How does a small protein grip a surface where charged side chains lie among exposed hydrophobic ones? Covering the greasy groups is favorable, but burying a charge without a partner is costly. This site on the response regulator rcp1 from Pseudooceanicola marinus poses that problem for a 69-residue minibinder.

Target sequence: MAEGHETPSVLLVDDSRIDVKIFERAAQSVALRARIEVASDGLEALDRLRRLQRGQDPGPRPALIVLDLNMPNMTGFELLEAMRKDETLRDHLVFVMTTSAASADVQRAYELNVAGYMTKTSDFRDFRPKLKLLNDFLAQVDLPHQSQSARV

Starting binder, our first working design: SILARLQARYEVVFARYERTDKAWQADPGNERLNREAVSLVKESREIRRQQREQRARNAARGIPPGSAA

The two are predicted to dock like this:
Amino acid sequence: MAEGHETPSVLLVDDSRIDVKIFERAAQSVALRARIEVASDGLEALDRLRRLQRGQDPGPRPALIVLDLNMPNMTGFELLEAMRKDETLRDHLVFVMTTSAASADVQRAYELNVAGYMTKTSDFRDFRPKLKLLNDFLAQVDLPHQSQSARV
Amino acid sequence: SILARLQARYEVVFARYERTDKAWQADPGNERLNREAVSLVKESREIRRQQREQRARNAARGIPPGSAA
Repeated sequence: MAEGHETPSVLLVDDSRIDVKIFERAAQSVALRARIEVASDGLEALDRLRRLQRGQDPGPRPALIVLDLNMPNMTGFELLEAMRKDETLRDHLVFVMTTSAASADVQRAYELNVAGYMTKTSDFRDFRPKLKLLNDFLAQVDLPHQSQSARV
Repeated sequence: SILARLQARYEVVFARYERTDKAWQADPGNERLNREAVSLVKESREIRRQQREQRARNAARGIPPGSAA
């Protein structure tokens, strides 16, 4: 195992401790090849992203962000808008994972340049295919904010 | 306050979910445990929906976010 990228980090932004546990368990069940970092609201996530950009946070820079829309203090849409307005954060890849299937929410999320929109169910077994999708995605793509080995 | 009571309900549901999920991980073919876990997730989401509505109601009345009273 002499090469390749460091293990990528997924930043999960979700204030629901139950949904975080379901996500983590589904990730384990598909052997997700990423570390999961958690921010419990949009303000915490935004502050962490800004500190990472400034070199002021020792944590990993996320390869992608999985974002819930329904959070207190700063909603997922507010966080997404703030990220897209900040030239240093606007290139972060975001997947929305939320309970809303409303077409207006889906449309608005894609207008803010999300990579995907997935509806959360109440059953752990329905999370597995979503996490498998993320796992396969991470295995197949090059993403910003990642260390790269020389390509020889 | 209403938000404080809703948060307390959420904590009870979370504790029950943790026990049910741990039991289900030890017995993954047990459909009763799965149904119980699904029910607890649904309850948690209803509680959070009520929290969102109450925060919106508080904001419309000029009550600061995060007020426990």

Every structure and outcome here is computed, with nothing measured in a lab. Residues belong to the binder unless marked as the target's.

In what direction, if any, would F14→V + V38→S move binding?

Result: Predicted binding stays put, and we keep the starting binder. V14 still touches target R17 and I18 but no longer reaches target K21. S38 trades packing for hydrogen bonds to target S122, perhaps offsetting that loss.

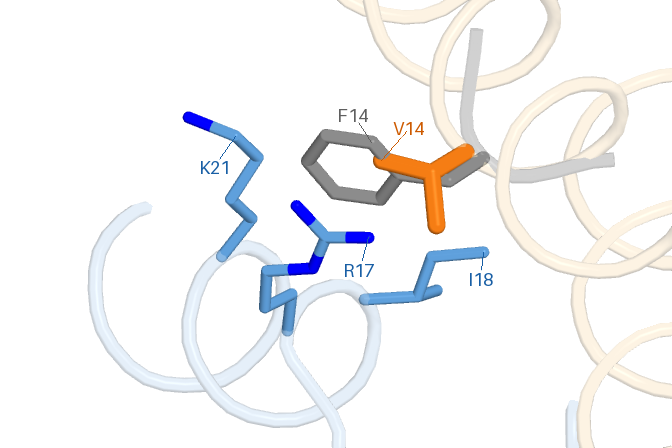
F14→V beside target R17, I18 and K21, with the old side chain gray, the new orange and target residues blue. These views use one predicted model apiece and draw its polar contacts as dashes; only those that persist from model to model count as bonds in the text.

Does the V41→I + R45→D + R55→N variant lose affinity?

Result: Yes, predicted affinity falls sharply. R45 on helix 2 forms a salt bridge with target D19 and hydrogen bonds to target S122 and the target T121 backbone. D45 loses these and sets acid against acid, a likely cause, though I41 and N55 also shed contacts.

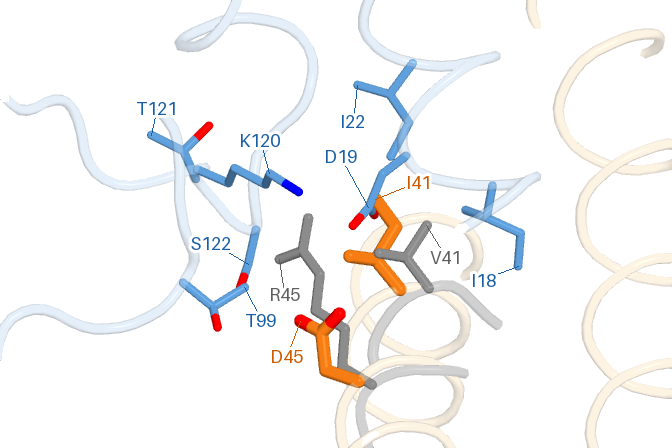
R45→D and V41→I near target D19, I22 and S122.

Does F14→V + V41→T weaken binding?

Result: No, modelled binding looks unaffected, and the working design stands. V14 again lets go of target K21. T41, shaped much like valine, keeps its contacts with target I22 and S122 and adds target I18.

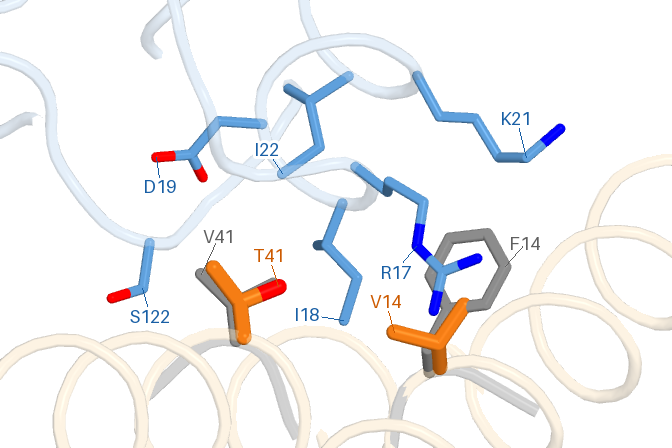
V41→T and F14→V near target I18, K21, I22 and S122.

If you tried F14→A + Y17→W + E18→P, what would you anticipate?

Result: A predicted decline. W17 reaches more of the target, but A14 only grazes target R17 and I18, and P18 loses the salt bridge to target K21. Proline may also distort helix 1.

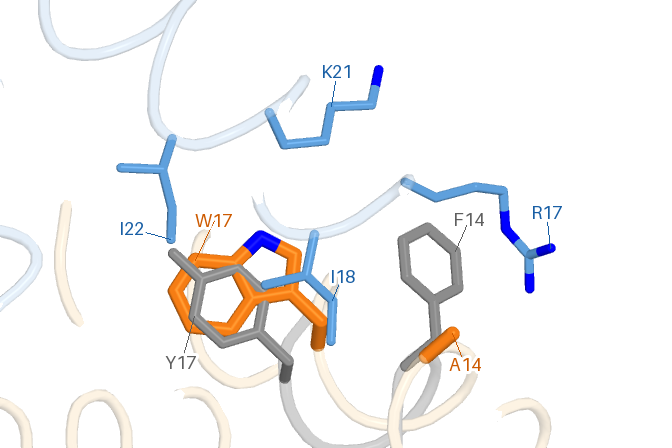
Y17→W and F14→A beside target R17, I18, K21 and I22.

What is your best estimate: does Q7→E + E31→A + V38→F strengthen, weaken or preserve binding?

Result: Preserves it, by this prediction, and the swaps are not kept. A31 gives up a salt bridge to target R125, which suggests that pairing is dispensable. F38 lies against target S122 and D123, as valine does, and position 7 remains peripheral.

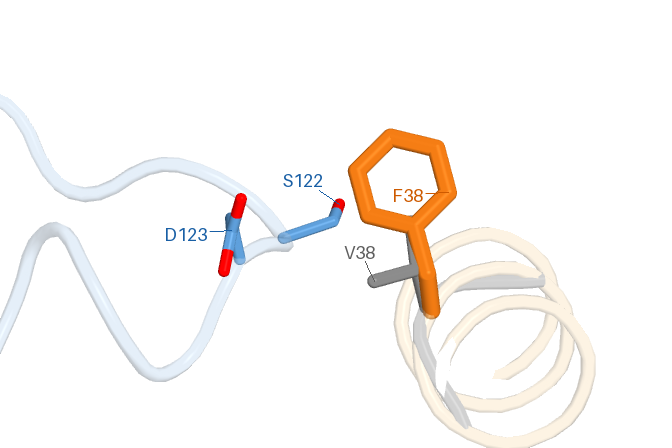
V38→F beside target S122 and D123.

Which way, if any, would N34→R + K42→I + R48→L move binding?

Result: Upward in the prediction, and this becomes the working design. Where asparagine hardly reaches the target, R34 forms a salt bridge with target D123, despite the nearby positive charge of target R125. I42 still touches target S122, and L48 stays against target S16 while giving up a salt bridge to target D15. The new charge pair may help, but no swap is tested alone.

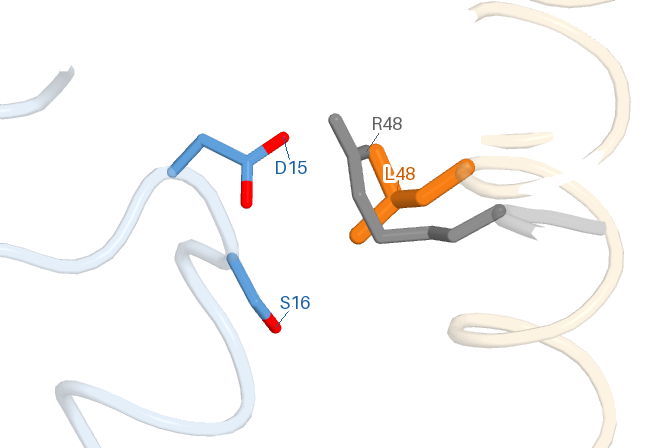
R48→L beside target D15 and S16.

Does the D21→I + R45→K + R55→H variant lose affinity?

Result: Yes, much of the predicted affinity is lost, and the binder shifts. K45 still pairs with target D19 but lacks arginine's hydrogen bonds to target T121 and S122. I21 trades a salt bridge with target R25 for contact with target F124, while E18 parts from target K21. These polar losses may add up.

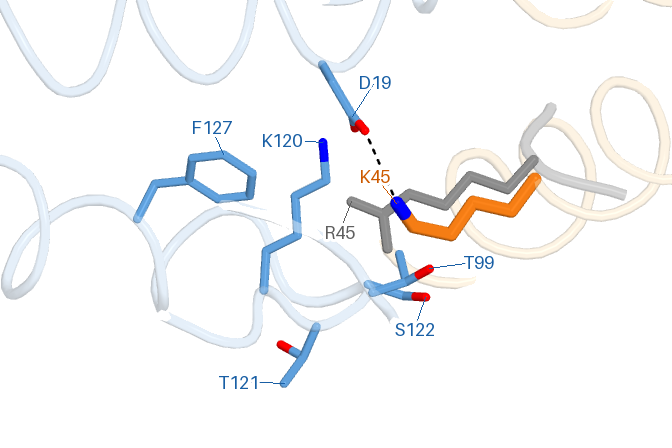
R45→K near target D19, T99, T121 and S122.

Does F14→R + Y17→H + R45→Q weaken binding?

Result: Yes, severely, in the model. No reliable bound arrangement emerges, so contacts cannot explain it. Possibly R14 is repelled by target R17 and K21, while H17 covers target I18 and I22 less well than tyrosine.

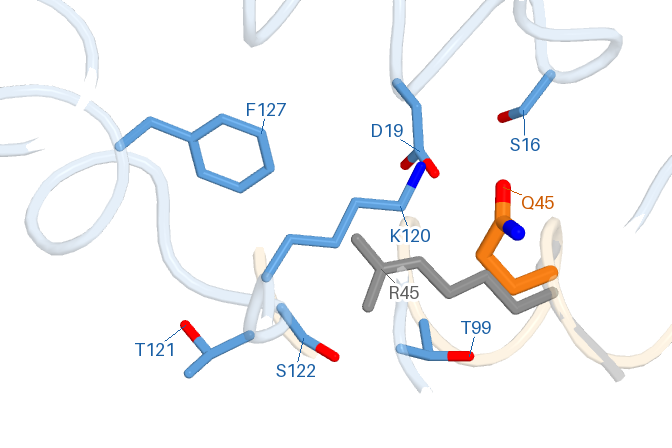
R45→Q, with the variant laid onto the earlier design's pose, near target D19, T121 and S122.

What would you expect from I42→K + R45→Q + L48→E?

Result: Essentially no predicted change, so the working design stays. Q45 replaces the salt bridge to target D19 with a hydrogen bond and still bonds to target S122, which K42 also touches. E48 adds hydrogen bonds to target S16 and the backbone of target R17 and I18, perhaps compensating. In this company, arginine at 45 is replaceable.

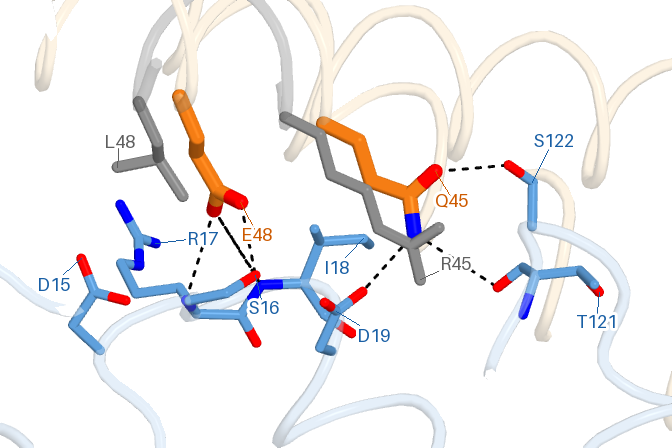
R45→Q and L48→E near target S16, R17, I18, D19 and S122.

By your estimate, does F14→M + V41→L strengthen, weaken or preserve binding?

Result: Weakens it greatly, by the computed estimate. The binder cannot be placed with confidence, leaving no contacts to read. Since valine is tolerated at 14, one guess is that leucine fits poorly where V41 meets target I22 and S122.

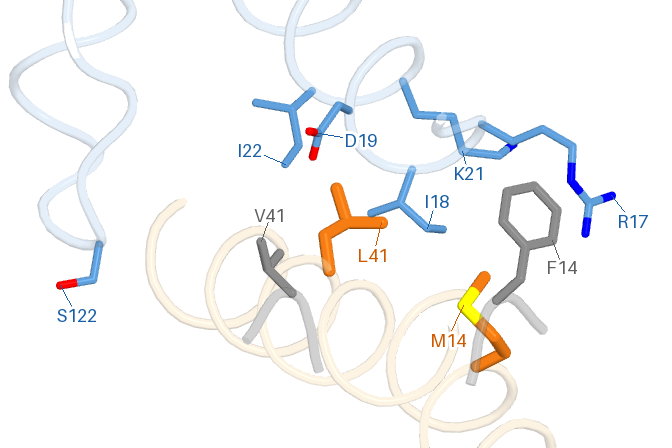
V41→L and F14→M near target I18, K21, I22 and S122.

In what direction, if any, would Y10→F + E11→K + L48→F move binding?

Result: Steeply downward, in the prediction. F10 lacks the hydroxyl that bonds to the backbone of target R17 and I18, and K11 forfeits the salt bridge to target R17. F48 touches target S16 as leucine does, so the lost polar contacts seem the likelier cause.

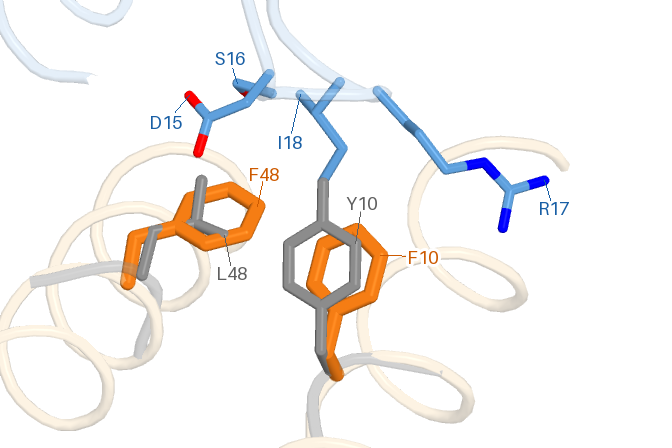
Y10→F and L48→F beside target S16, R17 and I18.

Does the V38→I + L48→G + R52→Y variant lose affinity?

Result: Yes, modelled affinity is lost. I38 keeps valine's contacts, but G48 leaves target S16, and Y52 loses arginine's hold on target N70 and M71. Glycine may also loosen helix 2.

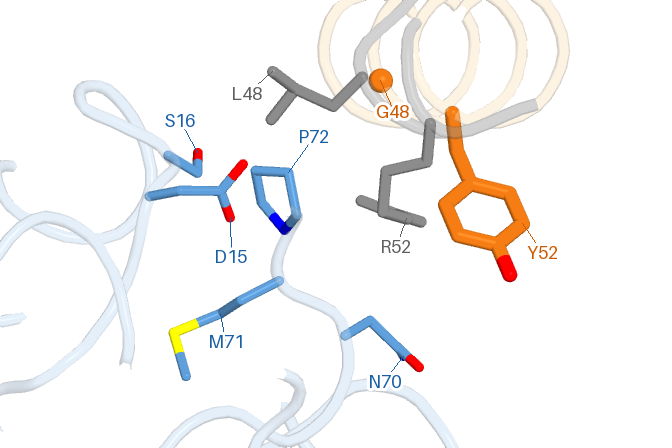
R52→Y and L48→G near target S16, N70 and M71.

Does F14→G + V38→H + R52→E weaken binding?

Result: Yes, the predicted loss is large. H38 hydrogen bonds to target S122, but G14 removes the ring lying across target R17, I18 and K21, and E52 loses touch with target N70 and M71. Stripping packing from both helices probably costs more than the new bond repays.

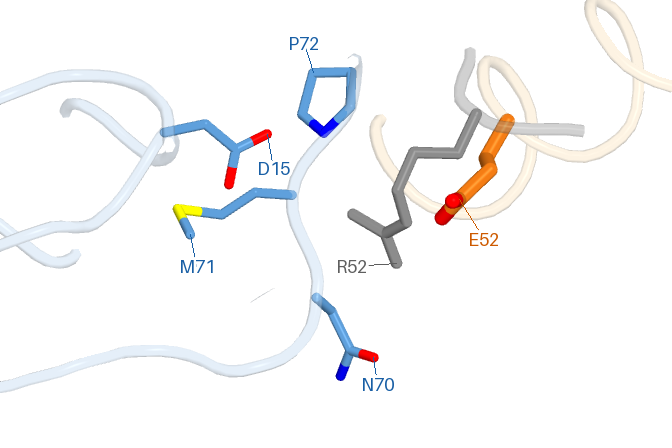
R52→E near target D15, N70, M71 and P72.

If you tried R16→E + D21→M, what would you anticipate?

Result: A predicted improvement, and both swaps join the working design. M21 gives up aspartate's salt bridge to target R25 but lies against both that residue and target F124. E18 switches partners from target K21 to target R25, while R34 and A37 also meet target F124. Better burial of this ring plausibly helps, though E16, without lasting target contact, could contribute indirectly.

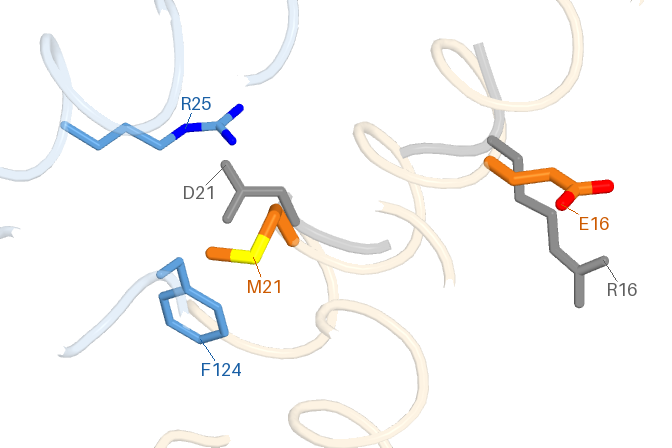
D21→M and R16→E, shown with target R25 and F124.

Would you estimate that E18→L + W24→F + A37→W strengthens, weakens or preserves binding?

Result: Weakens it drastically, by this prediction, with no trustworthy complex to inspect. L18 cannot form the salt bridge to target R25. W24 and A37 both touch target F124, so shrinking one and greatly enlarging the other may spoil that fit.

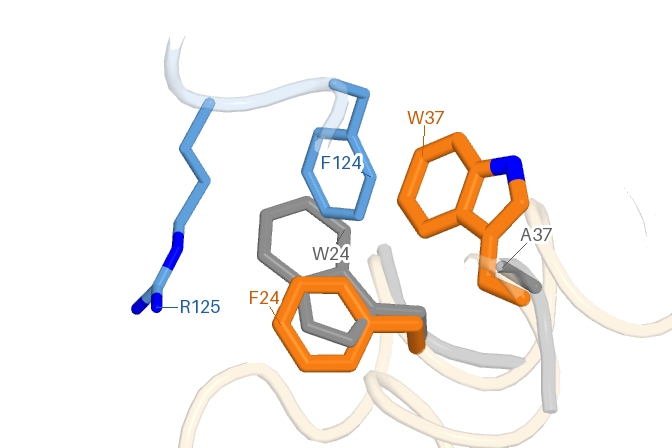
A37→W and W24→F beside target F124 and R125.

Which way, if any, would F14→I + Y17→S + P65→V move binding?

Result: Far downward in the model, with the binder placed differently. I14 now touches target Y110, and S17 bonds to the target A115 backbone. Loop position 65 makes no lasting contact either way. Removing both rings from target I18 may unseat the binder.

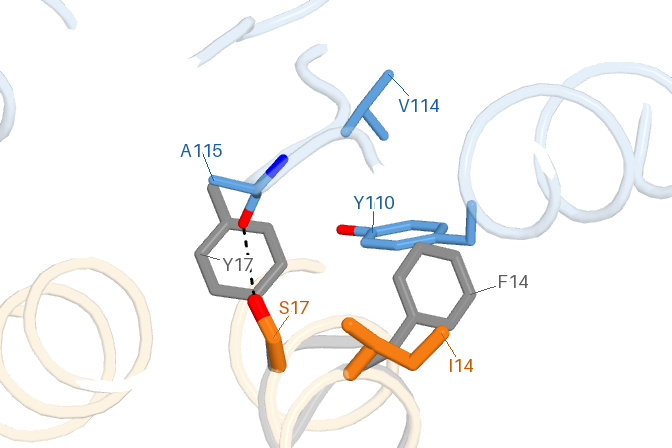
F14→I and Y17→S, with the old binder laid onto the new pose, near target Y110, V114 and A115.

The best design overall carries R16→E + D21→M + N34→R + K42→I + R48→L. It is predicted to bind better than the start, with a confidently modelled interface.

Final sequence: SILARLQARYEVVFAEYERTMKAWQADPGNERLRREAVSLVIESREILRQQREQRARNAARGIPPGSAA

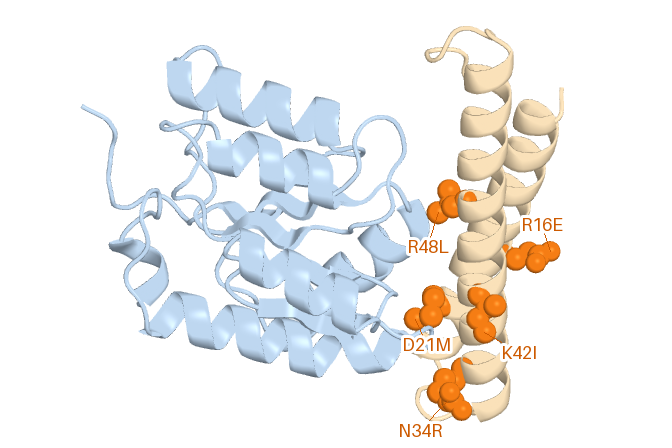
The final complex, with the target pale blue, the binder pale orange and side chains that differ from the start as orange spheres.

So what does this target want? On helix 1, the predictions favor Y10 for backbone hydrogen bonds, acids at 11 and 18 for target R17 and R25, and hydrophobic cover for target I18 from F14 and Y17, with valine tolerated at 14. Around target F124, they favor flexible M21, aromatic W24 and small A37.

On helix 2, they favor R34 opposite target D123, compact valine or threonine at 41, and R52 reaching target D15, N70 and M71. Position 45 appears to need a donor that bonds to both target D19 and S122: arginine, or glutamine alongside K42 and E48. Leucine or glutamate at 48 maintains contact with target S16, while 31, 38 and 42 look more forgiving.

Since the swaps come in groups, the cautions are inferences too. The predictions disfavor an acid facing target D19, glycine or proline in the contact helices, extra bulk at 37 or 41, and removing the polar partners of target R17.